Client: The target is a protein from Alphaproteobacteria annotated as calpastatin, possibly a single domain of it.

Target sequence: MMTLERFVLAQNKIWPLPLQEIASGKKRQHWAWFVLPQVKGLGRSEFAKSFAIDDLDHARAYLAHPVLGPRLIETCAALLALQNTSAERVLGGIDALKLQSCATLFAEAGGQQIFSDVLAKFYGGIRCETTRDYLAGRRALPTDDEYFTRPPQPDLPTGVA

Starting minibinder, 64 residues: DAALRRRIRRLFARLMRVLEAGQEKSQEQFLRAMRRINRLQRQVSPSPFDTSDAEDGDDDGDDV

Backbone model:
């Protein structure tokens, strides 16, 4: 429950800005983490971990929430209303991946048809398989040590191995 | 880059404390904090799920 309240508090700071930006054809502010939630395991940053959805029960609670569920549906409806565009044009390449993951998560949770419609329109009906793997327990969650030991970017002057 | 990751963690923890305690912070202040943290996070993580970005050349404040 506390993790659901975190979404409400963050969204209330900026709502309905996401709908306005989508309707204009272009996302401009950084709202995807808490407006398009993703299964835990995909991201390792503090934002990604703090706004992660733990499992299918958590996703169902999110959909049942009287504020969060309707807002997610409104967001998806706004995206589906766009014409002659792509997820990448509207959200950027980075956040287009978040939309695919989010729609997969909530479709797997048995949510409304609208999530499958988003996947069909923008992703050819293709679900995020990494999301499905985490939900099924087929992929182990990263540990804190894995966050610090994953390979660095080739050009990062960090000294971290 | 341990120092940079610690700075990001402190900034994020402060933002979340203010948010969850119901402390005053305007939409502009909240969005500015988000941009600052995302810019720093981009320097230490290449994964798309760790950051947020708009289309190339947008005005999120990361370009200087």
């Amino acid at each position: 429950m506390m993790t659901l309240e975190r979404f409400v508090l963050a969204q209330n700071k900026i709502w309905p800005l996401p709908l306005q930006e989508i309707a204009s054809g272009k996302k401009r502010q950084h709202w995807a983490w808490f407006v398009l939630p993703q299964v835990k395991g995909l991201g390792r940053s503090e934002f990604a971990k703090s706004f992660a959805i733990d499992d299918l029960d958590h996703a169902r609670a999110y959909l049942a929430h009287p504020v969060l569920g309707p807002r997610l549906i409104e967001t998806c409806a706004a995206l589906l209303a766009l014409q002659n565009t792509s997820a990448e044009r509207v959200l950027g390449g980075i956040d287009a991946l978040k939309l695919q993951s989010c729609a997969t998560l909530f479709a797997e949770a048995g949510g409304q048809q609208i999530f499958s419609d988003v996947l069909a329109k923008f992703y050819g009906g293709i679900r995020c398989e990494t999301t499905r793997d985490y939900l099924a327990g087929r992929r182990a969650l990263p540990t804190d040590d894995e966050y610090f030991t994953r390979p660095p970017q080739p050009d990062l002057p960090t000294g971290v191995a | 880059d341990a120092a940079l990751r610690r700075r990001i963690r402190r900034l994020f923890a402060r933002l979340m404390r203010v948010l969850e305690a119901g402390q005053e912070k305007s939409q502009e202040q909240f969005l500015r904090a988000m941009r600052r943290i995302n810019r720093l996070q981009r320097q230490v993580s290449p994964s798309p799920f760790d950051t947020s970005d708009a289309e190339d050349g947008d005005d999120d404040g990361d370009d200087v």

Where does the binder sit?

Consultant: Its two helices lie against a largely helical surface that includes target Leu9, Lys13, Ile14, Trp33 and Phe47. Its acidic tail loops past target Leu42, Ile94 and Lys98. All structures and binding effects here are computed rather than measured, and may be mistaken.

Client: Call the best design so far the template. For the binder variant with Thr51→Lys and Asp58→Arg, which way does binding move?

Consultant: Neither way, as predicted, so the template stays. Both substitutions are in the tail. Lys51 keeps threonine's backbone hydrogen bond to target Lys98 and adds packing against target Ile94. Asp58 only grazes target Arg28, and Arg58 finds no lasting partner. Binder Gln41 and the Asp50 backbone lose contact with target Ser45, possibly offsetting the gain.

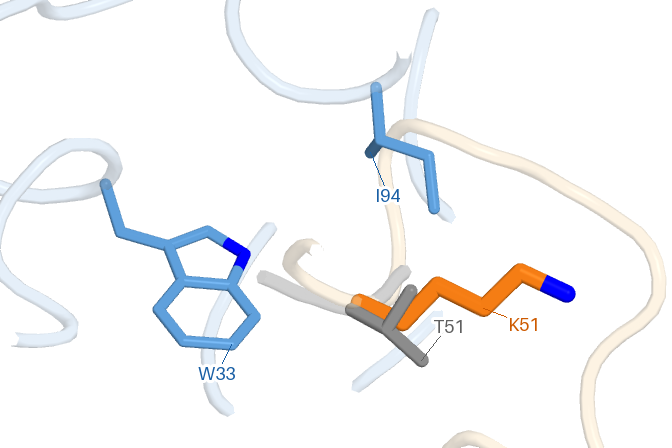
Thr51→Lys near target Trp33 and Ile94, with the old side chain gray, the new one orange and target residues blue. These views use one predicted model apiece and draw its polar contacts as dashes; the text counts only contacts that most of the models share.

Client: Compared with the template, does Phe49→Arg improve binding?

Consultant: No, predicted binding is on a par. The tail's phenylalanine rests against target Gln38, Leu42, Leu97 and Lys98. Arginine still touches Leu42 and hydrogen-bonds to target Gln38, Ser101 and the Leu97 backbone, so polar bonds may compensate for the lost ring.

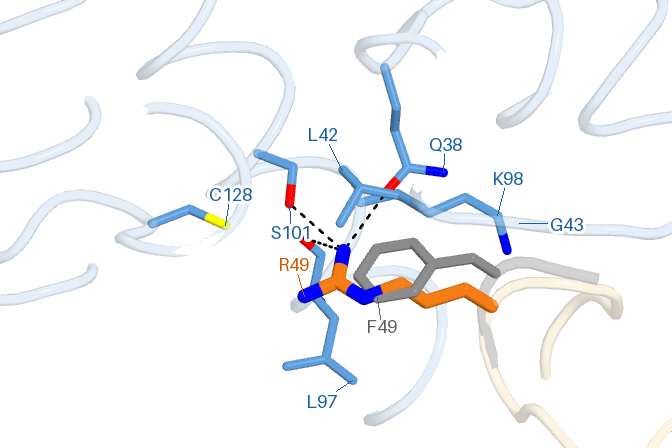
Phe49→Arg among target Gln38, Leu42, Leu97, Lys98 and Ser101.

Client: Does binding rise after Asp53→Asn?

Consultant: No, it stays flat in the model. This tail aspartate lies against target Ile94. The neutral amide keeps that contact, reaches target Gly92 and bonds to the target backbone at Ile94 and Asp95, while binder Glu20 leaves target Leu9. The added bonds bring no net benefit.

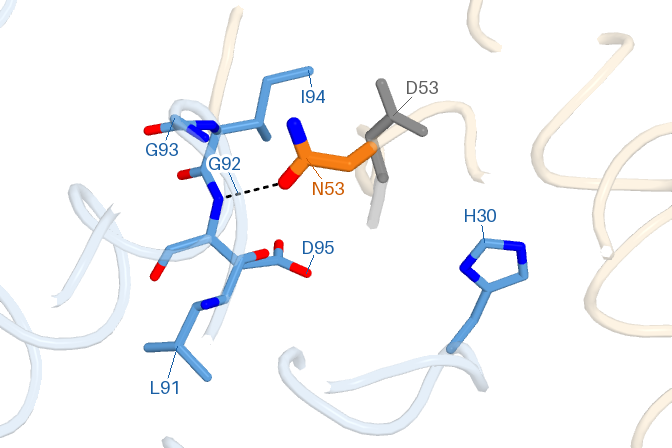
Asp53→Asn beside target Gly92, Ile94 and Asp95.

Client: Do Glu20→Asp and Asp59→Ser make it bind better?

Consultant: No, binding is expected to stay about the same. In the first helix, the shorter Asp20 keeps the salt bridge to target Arg6 but no longer reaches target Leu9, and binder Met16 parts from target Phe51. Tail position 59 has no steady partner either way.

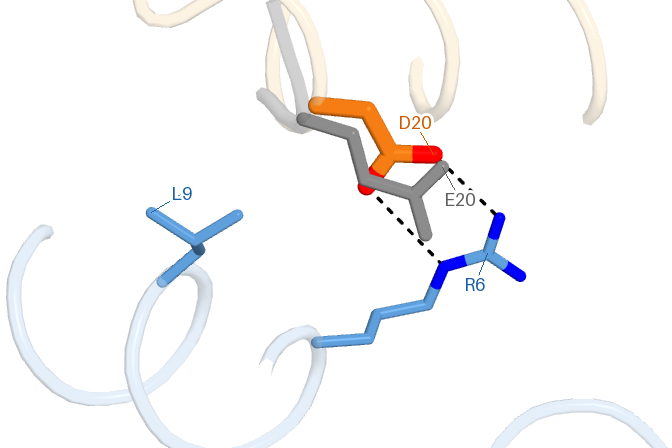
Glu20→Asp with target Arg6 and Leu9.

Client: How would binding shift with Phe12→His and Ala54→Gly?

Consultant: It is predicted to strengthen, and both enter the template. Phe12, in the first helix, sits against target Glu46, Phe47 and Ser50. Histidine keeps a ring against the first two while hydrogen-bonding to Ser50 and the Glu46 backbone, which may suit this partly polar patch. In the tail, Ala54 brushes target Arg28, and the more flexible glycine also skims target Lys27 and His30. Binder Met34 loses target Phe34. The substitutions come together, so neither can take the credit alone.

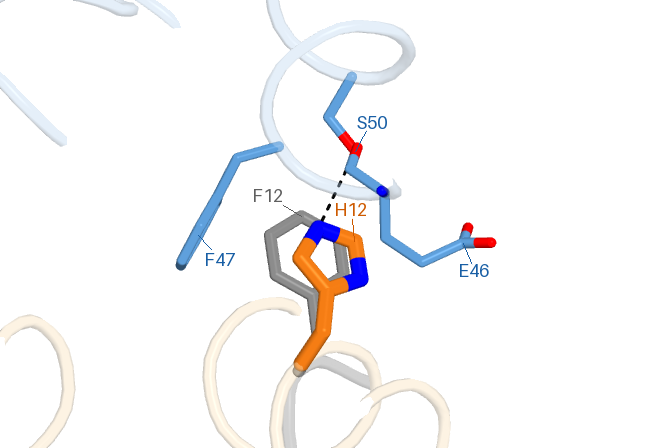
Phe12→His against target Glu46, Phe47 and Ser50.

Client: Glu24→Ile would impair recognition of the target. True?

Consultant: Not true; modelled recognition improves, and Ile24 joins the template. Glu24, in the loop between the helices, has no stable contact. Isoleucine packs against target Lys13 and bonds to it through its own backbone, plausibly covering the lysine's hydrocarbon stem. Binder Asp56 also gains a hydrogen bond to target His30, although binder Lys25 and Gln27 lose theirs to Lys13, and binder Phe30 leaves target Ile14.

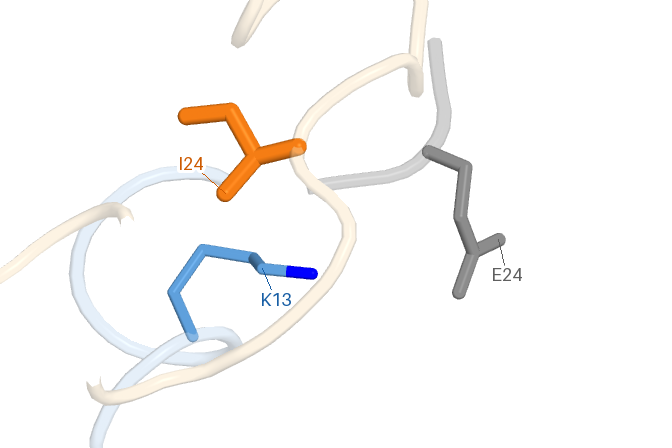
Glu24→Ile beside target Lys13.

Client: In which direction does Glu55→Arg move binding?

Consultant: No change is predicted. In this template, the tail's Glu55 lies against target Arg28, pairs backbones with it, and hydrogen-bonds to target Gln29 and His30. Arginine keeps the backbone bonds to Arg28 and His30, loses Gln29 and puts like charges close together. Binder Pro48 gains a backbone bond to target Lys98. The backbone may matter more here than the charge.

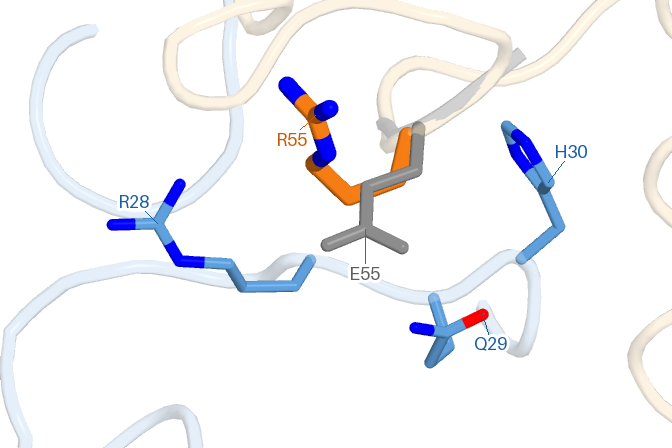
Glu55→Arg near target Arg28, Gln29 and His30.

Client: Does Glu55→Gln improve on the template?

Consultant: No, computed binding is comparable. Glutamine preserves the hydrogen bonds to target Arg28, Gln29 and His30 while giving up the charge and the packing on Arg28, so those appear dispensable.

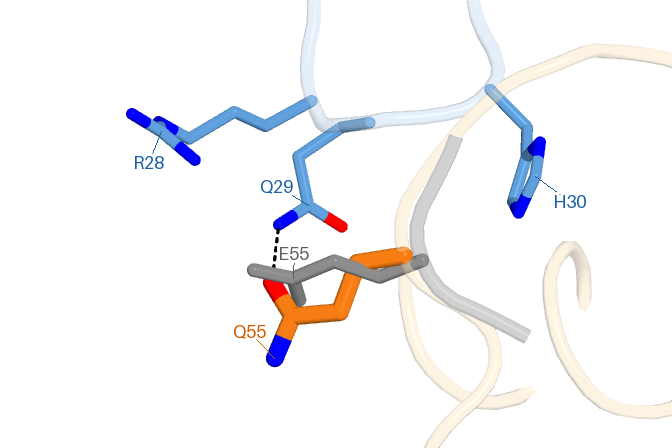
Glu55→Gln near target Arg28, Gln29 and His30.

Client: Determine whether binding rises after Gln27→Arg with Glu55→Asp.

Consultant: No, the prediction stays level. Gln27, in the second helix, leans on target Ile14; arginine does too, adding bonds to the target backbone at Ile14 and Trp15. The shorter Asp55 loses target Gln29 but holds on to target Arg28 and His30.

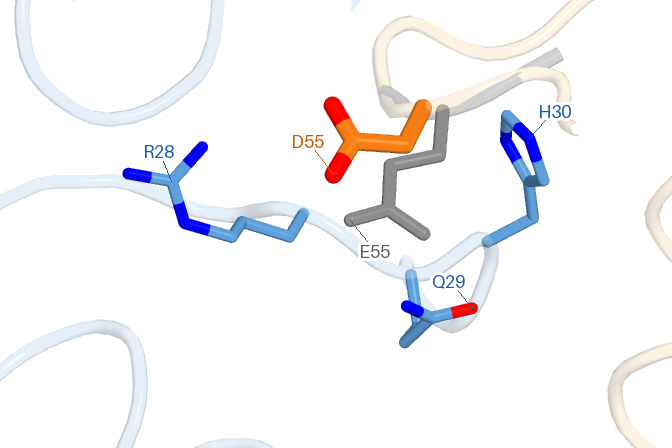
Glu55→Asp near target Arg28, Gln29 and His30.

Client: Does Gln27→Met make it bind better?

Consultant: No, expected binding is much the same. Methionine spreads its nonpolar contact from target Ile14 to target Lys13 and Leu17, and binder Ser47 meets target Pro152. The contacts don't explain why this brings no gain.

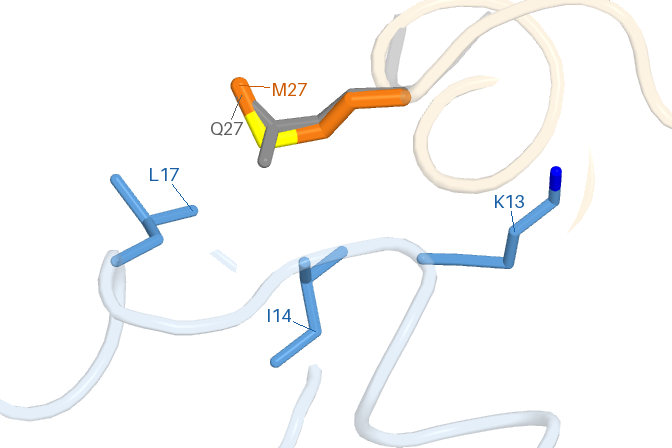
Gln27→Met against target Lys13, Ile14 and Leu17.

Client: How would binding shift if the binder took on Ser47→Asn?

Consultant: It would strengthen, by the prediction, so Asn47 is carried forward. Serine, early in the tail, hardly reaches target Leu42, whereas the longer asparagine hydrogen-bonds to its backbone. That may steady the tail, since neighboring Pro48 gains a backbone bond to target Lys98. Binder Phe30 also returns to target Ile14.

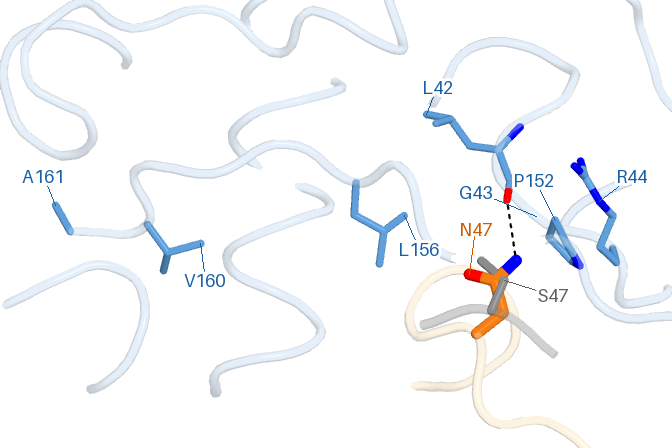
Ser47→Asn beside target Leu42, Gly43 and Arg44.

Client: Gln27→Arg on its own would impair recognition. True?

Consultant: Not true; predicted recognition holds steady. In this template, Gln27 again bonds to the backbone of target Lys13. Arginine bonds to the backbone of target Ile14 instead, and both pack against Ile14, apparently an even trade.

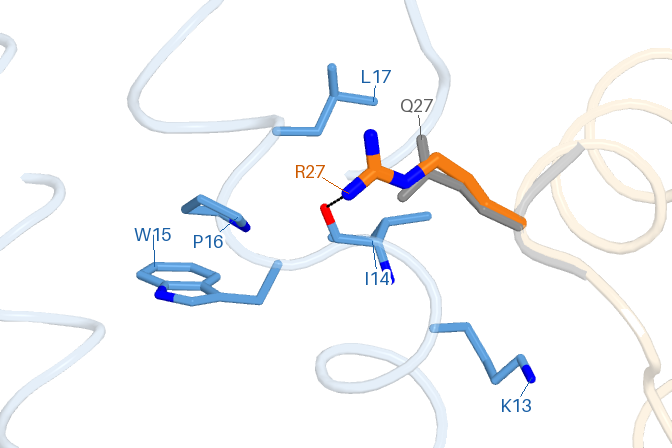
Gln27→Arg near target Lys13, Ile14 and Trp15.

Client: Which way does binding go with Thr51→Trp?

Consultant: Downward: modelled binding deteriorates, and threonine stays. Tryptophan keeps the backbone bond to target Lys98 and adds contact with target Ile94, as lysine does. But binder Phe49 loses its backbone bond to target Trp33, and binder Phe30 loses target Ile14. The rigid, bulky ring may disturb the tail where a flexible lysine can fit.

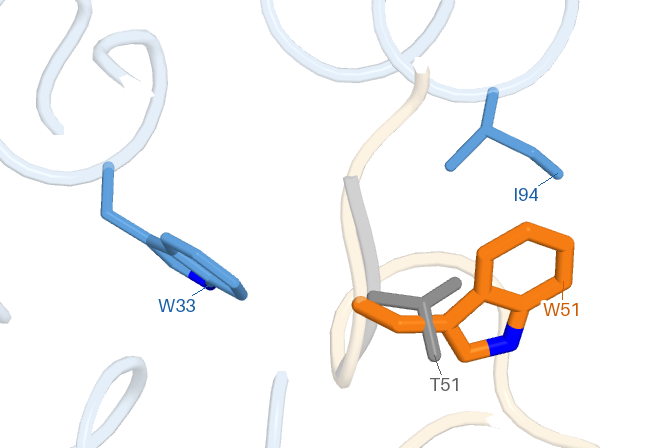
Thr51→Trp near target Trp33 and Ile94.

Client: Against the template, does Arg5→Val with Glu55→Gln improve binding?

Consultant: No, they are predicted to be on a par. In the first helix, Arg5 touches target Phe148, and valine adds target Tyr147. Gln55 keeps only the backbone pairing with target Arg28, losing the packing, salt bridge and target Gln29 bond that Glu55 has in this template. Binder Arg9 gains a salt bridge to target Glu46 but nears the like-charged target Lys49, and binder Phe30 loses target Ile14.

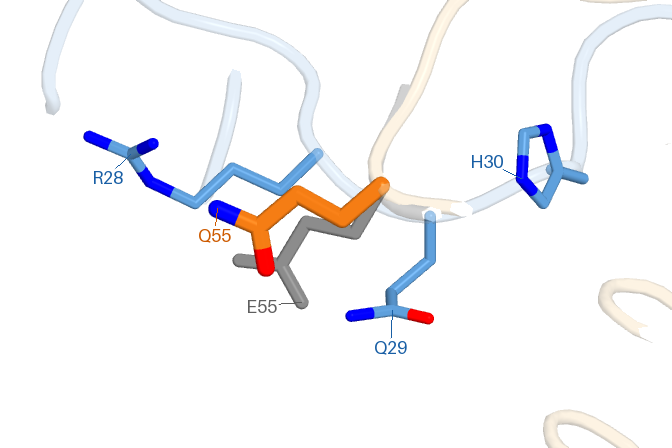
Glu55→Gln beside target Arg28, Gln29 and His30.

Client: Does binding rise after Phe49→Ala?

Consultant: No, computed binding stays flat. Alanine keeps target Leu42 but gives up target Gln38, Leu97 and Lys98, along with the backbone bond to target Trp33. Binder Phe30 again leaves target Ile14. The contacts don't explain this tolerance, and it suggests that the losses shared with Trp51 cannot alone account for that variant's decline.

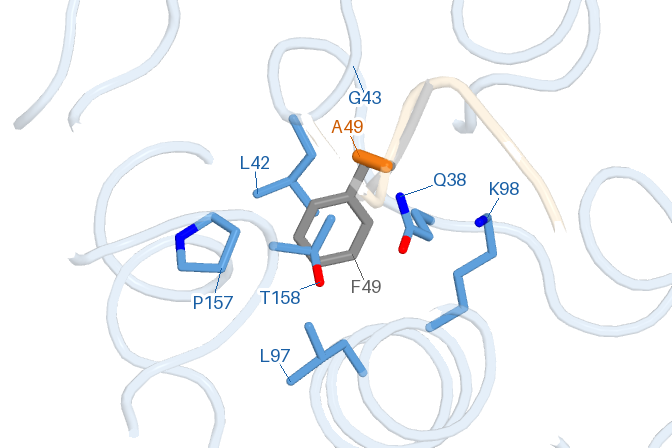
Phe49→Ala among target Gln38, Leu42, Leu97 and Lys98.

Client: Does Leu19→Phe make it bind better?

Consultant: No, it is predicted to bind far worse, so leucine stays. Both side chains reach from the first helix to target Leu9, Ala10 and Lys13. Binder Met16 loses target Phe51, but that also happens harmlessly in the Asp20 variant. The ring may be the wrong size or shape for this spot, though the contacts alone don't show it.

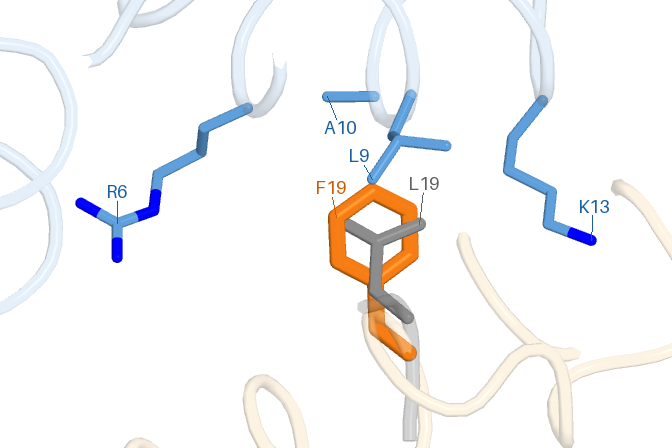
Leu19→Phe against target Arg6, Leu9, Ala10 and Lys13.

Client: How would binding shift with Arg5→Lys and Asp50→Tyr?

Consultant: It is expected to weaken, and neither is kept. Lys5 still touches target Phe148. The tail's Asp50 nestles against target Gly43, Arg44 and Ser45, bonding to the backbone of the last two, while tyrosine merely grazes target Leu42. The binder shifts, and its Phe30, Asn47 and Pro48 lose contacts with target Ile14, Leu42 and Leu97, respectively. A small carboxylate suits backbone amides, so its removal is a plausible cause, but neither substitution is tested alone.

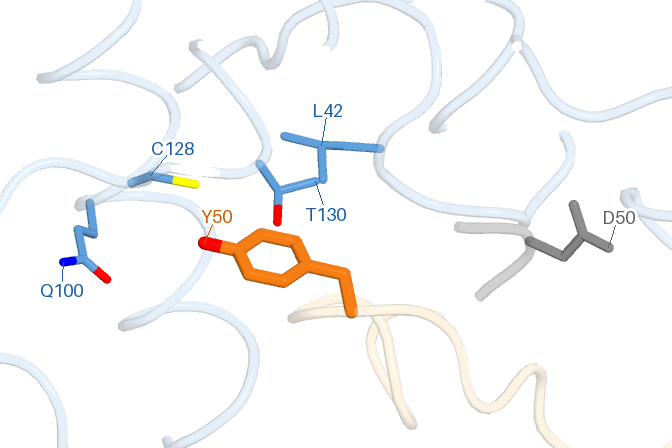
Asp50→Tyr near target Leu42, Gln100, Cys128 and Thr130, with the old binder laid onto the new pose.

Client: Glu55→Tyr would impair recognition. True?

Consultant: Not true; recognition stays steady in the model. Tyrosine loses the salt bridge and packing with target Arg28 and the bond to target Gln29. Its backbone still pairs with Arg28 and also bonds to target His30. Every substitution here keeps that pairing, which may explain the tolerance.

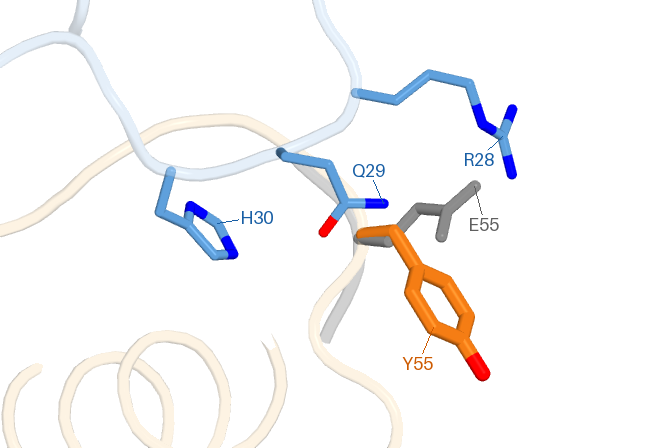
Glu55→Tyr near target Arg28, Gln29 and His30.

Client: Which design is best overall?

Consultant: The template carrying Phe12→His, Glu24→Ile, Ser47→Asn and Ala54→Gly. It is predicted to bind far better than the start, with a confidently modelled interface.

Final sequence: DAALRRRIRRLHARLMRVLEAGQIKSQEQFLRAMRRINRLQRQVSPNPFDTSDGEDGDDDGDDV

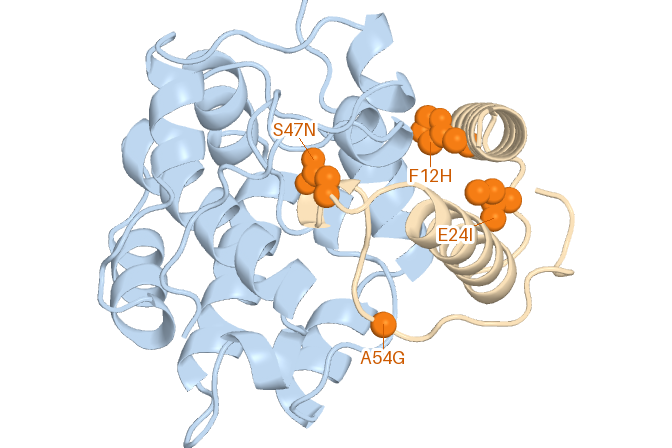
The final complex, with the target pale blue, the binder pale orange and side chains that differ from the start as orange spheres.

Client: What does this target want from a binder?

Consultant: The predictions favor a nonpolar helical face with polar edges. Binder Leu15, Met16, Leu19, Phe30, Leu31, Met34 and Ile37 cover the surface around target Leu9, Ile14, Trp33 and Phe47, although only Leu19 is varied among them. They also favor isoleucine at binder position 24 against target Lys13, and histidine at 12 beside target Ser50, in company with glycine at 54. Either acid at binder position 20 can pair with target Arg6.

In the tail, they favor short polar side chains that bond to the target's backbone: Asn47 and, less certainly, Asp50. Binder positions 27, 49 and 55 accept varied chemistry, and added contacts alone need not help. What they advise against is phenylalanine at 19 above all, then tryptophan at 51 and the combination of Tyr50 with Lys5.